# Nanobody substitutions against a Paracoccus DUF2147 domain-containing protein

Target, a DUF2147 domain-containing protein from Paracoccus: MKLASLLFPLALIAAQPAFAADPLAGIWQTSPGRDGGFGHVQIKPCGAGLCGTVVRTFDASGKAVQASDLGAAILDQVQPTGGGGYGEGRIINPESGRSYTARLTLRGDQLDVGGCILMICRNAGTWQRVE

Starting nanobody, numbered sequentially along the chain: EVQLVESGGGLVQPGGSLRLSCAASGFTYDYPAMAWFRQAPGKEREGVSGIIVEDGITYYADSVKGRFTISSDNAKNTVYLQMNSLRPEDTAVYYCAREDVLTRKFPGKKPPIYWGKGTLVTVSS

All structures and binding effects described here were computed, not measured.

## L to Q at position 102

This CDR3 substitution was predicted to be tolerated. Both L102 and Q102 hydrogen-bonded to target S99 backbone to backbone, an interaction that needs no particular side chain. The starting design remained the running best, and substitutions were carried forward only where stated.

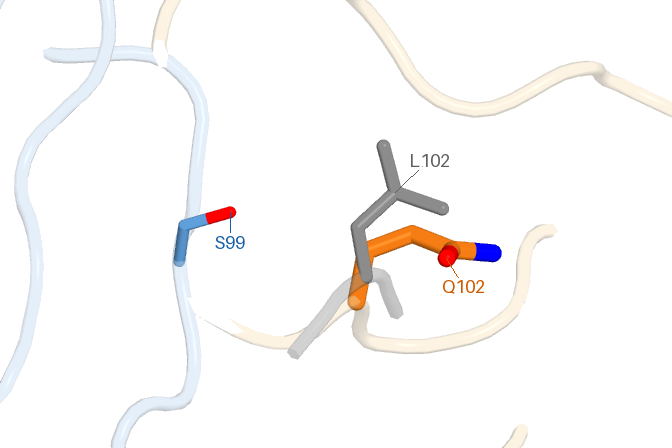
L to Q at position 102 near target S99, with the old side chain gray, the new one orange and the target blue. Dashes in these pictures mark polar contacts in a single prediction; a bond that most other predictions lack is treated as absent in the text.

## P to D at position 111

Aspartate at this CDR3 position was predicted to be damaging. It formed a salt bridge with target R90, which the proline had only grazed, but binder R104 lost its hydrogen bond to the target P94 backbone. The proline's rigidity may have been worth more than the new charge pair.

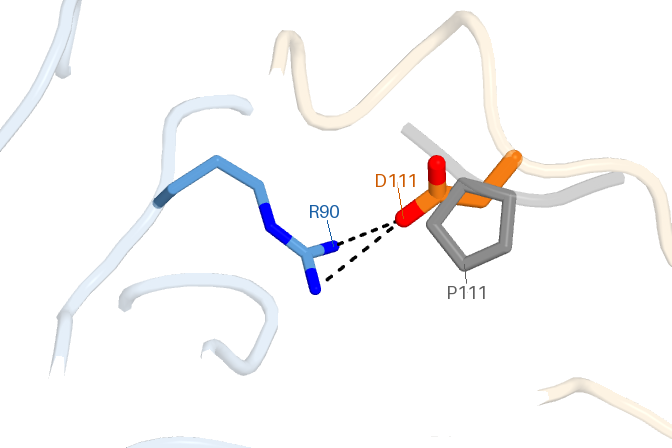
P to D at position 111, with target R90.

## E to I at position 99

Replacing this CDR3 glutamate was predicted to be harmful. Isoleucine still lay against target I117 and L118, but its side chain could not hydrogen-bond to the L118 backbone. The backbone bond with target S99 moved from binder L102 to V101, and binder R104 lost its bonds to target P94 and G97, suggesting that E99 helped position the loop.

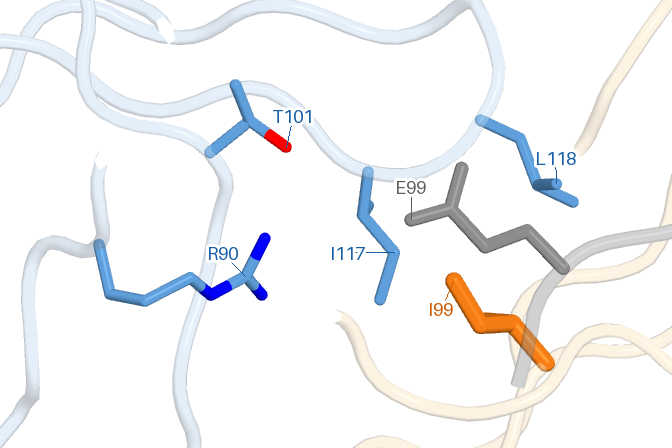
E to I at position 99, with target R90, T101, I117 and L118.

## R to E at position 98

This charge reversal at the base of CDR3 was predicted to be damaging. Either side chain only brushed target L118, yet binder L102 and R104 lost their hydrogen bonds to target S99, P94 and G97. The arginine probably supported the loop's conformation.

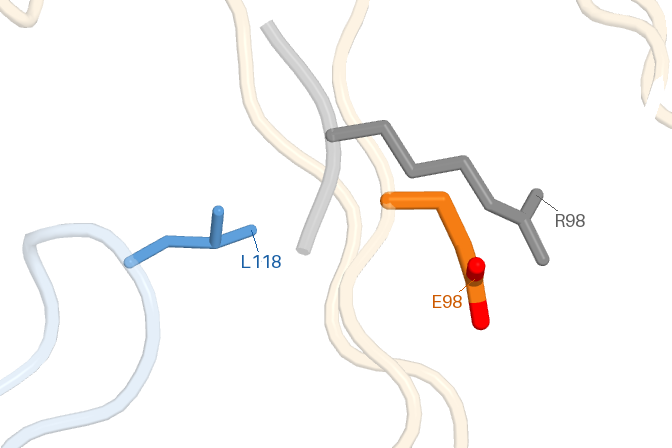
R to E at binder position 98, with target L118.

## A to I at position 33

A larger side chain here in CDR1 was predicted to be harmful. I33 met target I117 and L118 as alanine had, but binder I52 lost contact with I117, and binder Y31 lost its hydrogen bond to target R98. The extra bulk may have crowded its neighbors.

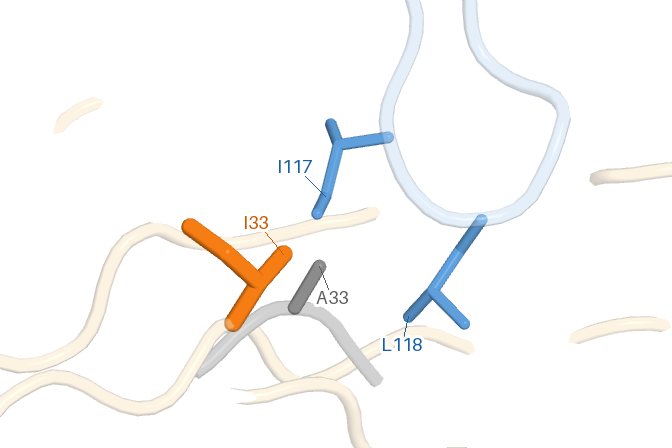
A to I at position 33, with target I117 and L118.

## I to V at position 113

Shortening this CDR3 side chain was predicted to be harmless. Valine preserved the hydrophobic contact with target L118. The hydrogen bond from binder Y31 to target R98 disappeared without evident cost.

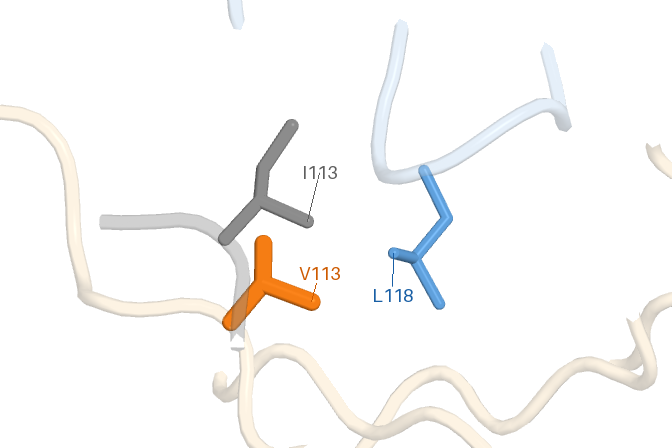
I to V at position 113, with target L118.

## A to G at position 97

Glycine at the start of CDR3 was predicted to be damaging. Both residues made only marginal contact with target L118. Binder Y31 lost its bond to target R98, but that had been tolerated in the preceding mutant, so added backbone flexibility was a more plausible cause.

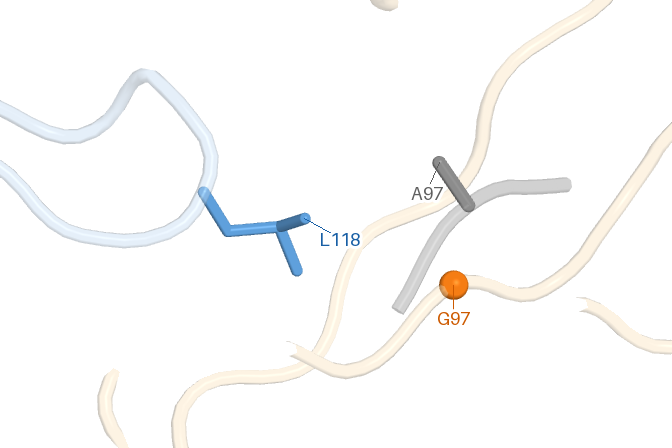
A to G at binder position 97, with target L118.

## A to D at position 33

This CDR1 substitution was predicted to be severely damaging. Alanine had rested against target I117 and L118, whereas the mutant could not be placed reliably on the target. Burying a charge there is probably costly, and together with the isoleucine result this pointed to a small, nonpolar site.

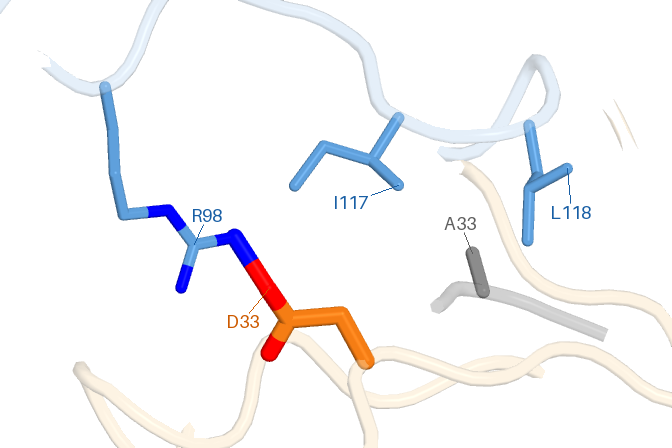
A to D at position 33, with target R98, I117 and L118.

## K to E at position 109

Reversing this CDR3 charge was predicted to be tolerated. Glutamate, like lysine, stayed at the fringe of target R90 and formed no salt bridge with it.

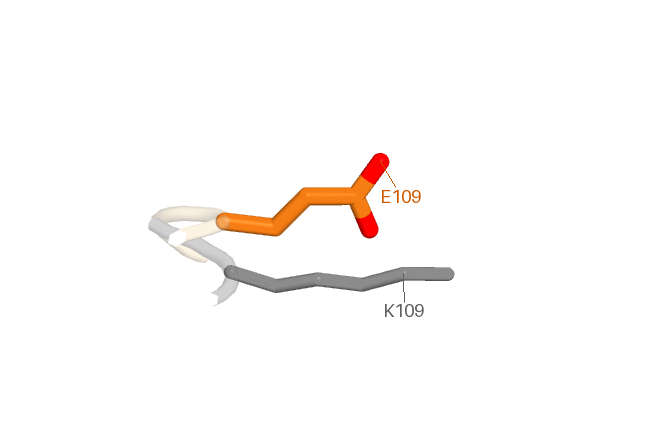
K to E at position 109, with no target residue near enough to show.

## A to D at position 35

The mutant with aspartate at this CDR1 position was predicted to be very harmful. A35 had contacted target L118, and with D35 no dependable binding mode emerged. A larger, charged group was presumably ill suited to this close hydrophobic fit.

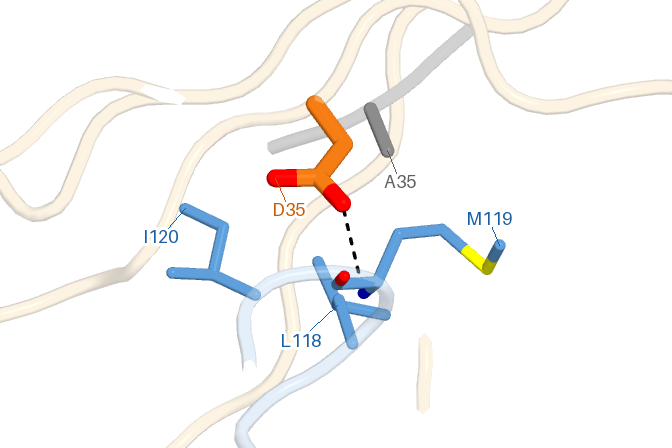
A to D at position 35, with target L118, M119 and I120.

## D to A at position 100

Removing this CDR3 carboxylate was predicted to be harmful. Both residues only skimmed target I117. Binder I52 gained contact with target R122, but binder Y31 parted from target R98, and binder R104 no longer nestled against target G97. The aspartate may have helped organize the loops.

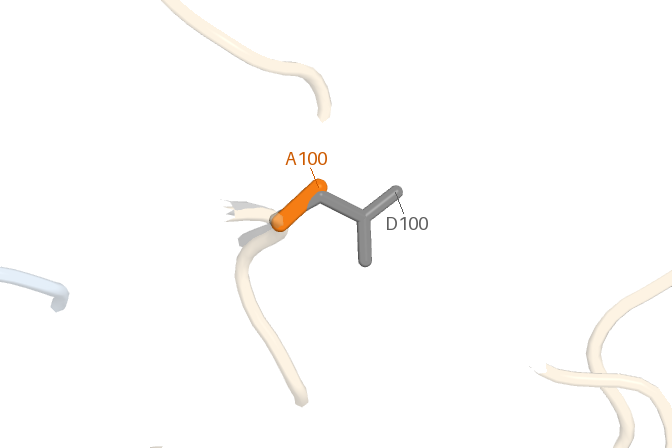
D to A at binder position 100, with no target residue near enough to show.

## V to Y at position 101

An aromatic ring at this CDR3 position was predicted to be tolerated. Tyrosine took over valine's contacts with target R98, Y100 and I117, so the site apparently had room. Binder Y31 lost contact with target R98, and binder R104 its bond to target P94, perhaps offsetting any gain.

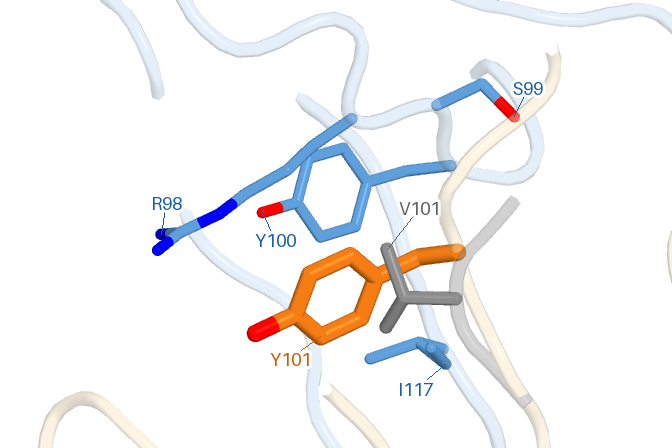
V to Y at position 101, with target R98, S99, Y100 and I117.

## L to H at position 102

Histidine here was predicted to be harmless. It lay only loosely along target G97, R98 and S99, without leucine's backbone bond to S99, and binder Y31 lost its bond to target R98. As with glutamine, side-chain identity seemed to matter little, and even the backbone bond appeared dispensable.

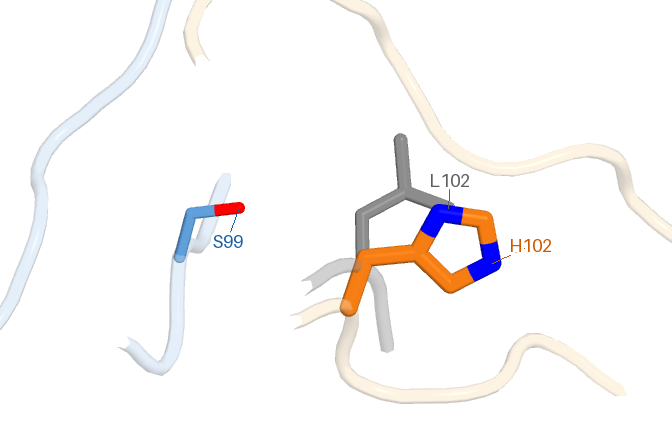
L to H at position 102, with target S99.

## P to Y at position 32

This CDR1 substitution was predicted to be advantageous, and the mutant became the running best. Neither residue contacted the target consistently. Binder A35 gained contact with target M119, while binder R104 no longer rested on target G97. Replacing proline may have let CDR1 settle differently, although the contacts did not establish a cause.

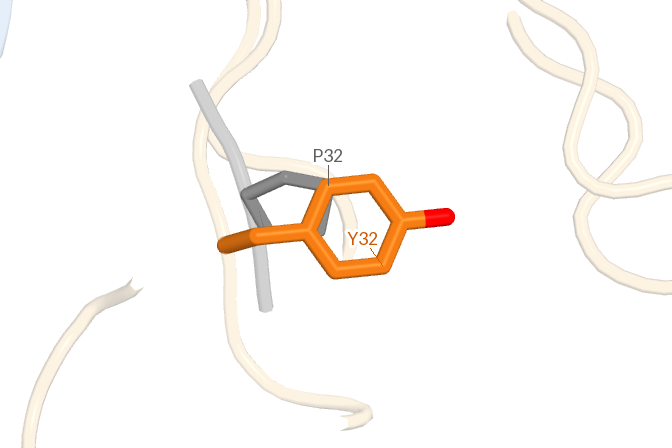
P to Y at position 32, with no target residue near enough to show.

## D to E at position 55

Lengthening this CDR2 side chain on the Y32 background was predicted to be tolerated. Glutamate formed a salt bridge with target R122, where aspartate had made no stable contact. The pair brought no net gain, possibly because it competed with water, and D55 was retained.

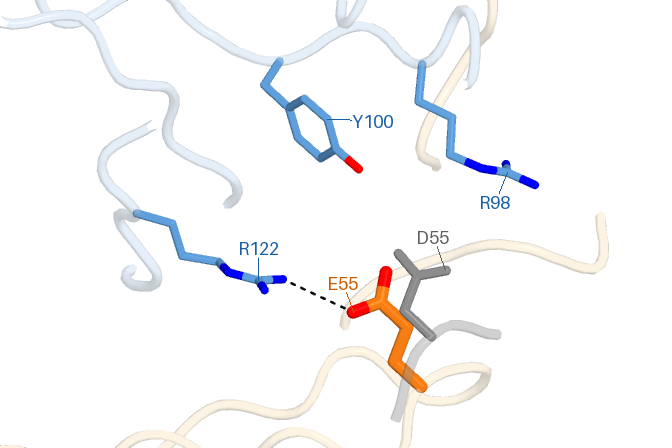
D to E at position 55, with target R98, Y100 and R122.

## F to D at position 106

Aspartate at this CDR3 position was predicted to be helpful, and it joined Y32 in the running best. Neither side chain engaged the target persistently, so the contacts left the gain unexplained. Removing an exposed hydrophobic ring, or adding negative charge near the target's arginines, may have contributed.

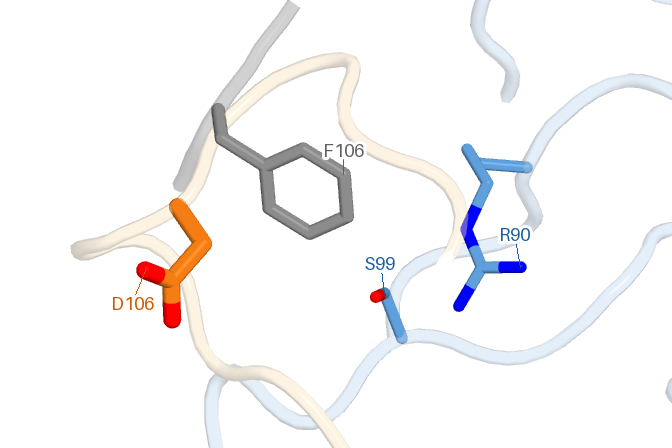
F to D at position 106, with target R90 and S99.

## A to L at position 35

Leucine at this CDR1 position was predicted to be highly damaging. It touched target L118 as well as M119, which alanine contacted in the running best, and binder Y31 reached target Y100. However, binder E99 lost its hydrogen bond to the target L118 backbone. Since aspartate had also fared very poorly, the site seemed too tight for larger residues of either polarity.

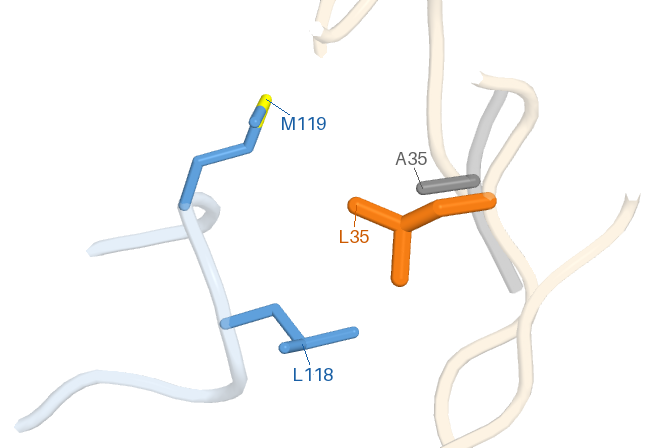
A to L at position 35, with target L118 and M119.

## P to R at position 107

This CDR3 substitution was predicted to be harmless. Neither proline nor arginine made a lasting target contact, consistent with a position outside the interface, and the running best was unchanged.

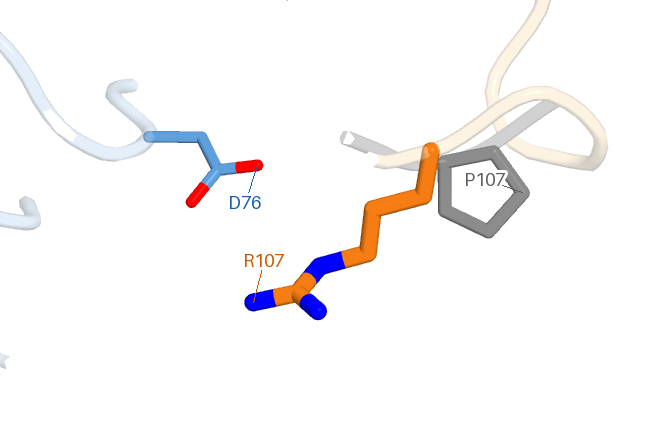
P to R at position 107, with target D76.

## The final design and what the target favors

The best design combined P to Y at position 32 with F to D at position 106. It was predicted to bind far better than the start, with a confidently modelled interface.

Final sequence: EVQLVESGGGLVQPGGSLRLSCAASGFTYDYYAMAWFRQAPGKEREGVSGIIVEDGITYYADSVKGRFTISSDNAKNTVYLQMNSLRPEDTAVYYCAREDVLTRKDPGKKPPIYWGKGTLVTVSS

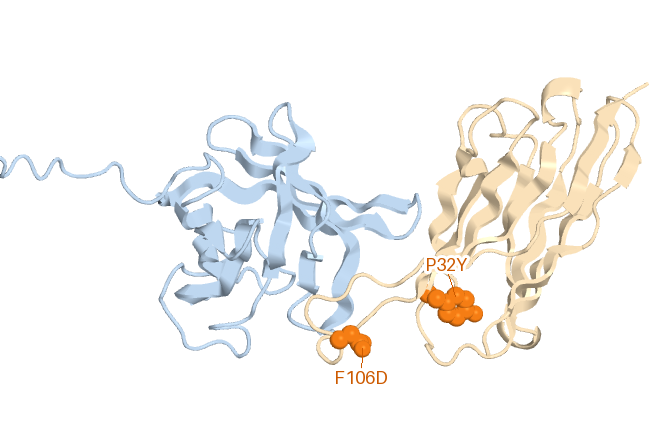
The final complex, with the target pale blue, the binder pale orange and the substituted side chains as orange spheres.

The predictions favored a close fit around the target's hydrophobic I117, L118, M119 and I120. Binder A33, A35, F37, I52, Y59 and I113 covered this stretch. Positions 33 and 35 favored small, nonpolar alanine, whereas 113 also accepted valine. Glutamate was preferred at binder position 99, where it hydrogen-bonded to the target L118 backbone.

Alongside, binder Y31 and V101 met target R98, while L102 and R104 bonded to the backbone of target S99, P94 and G97. Position 101 accepted valine or tyrosine, and 102 was permissive. Binder I57 lay against target R122, which even the unchanged D55 paired with in the final model.

Away from direct contact, the predictions favored tyrosine at binder position 32, aspartate at 106, and keeping A97, R98, D100 and P111, probably in part for loop shape. They disfavored bulk or negative charge at 33 and 35, and did not reward the salt bridges introduced at 55 and 111.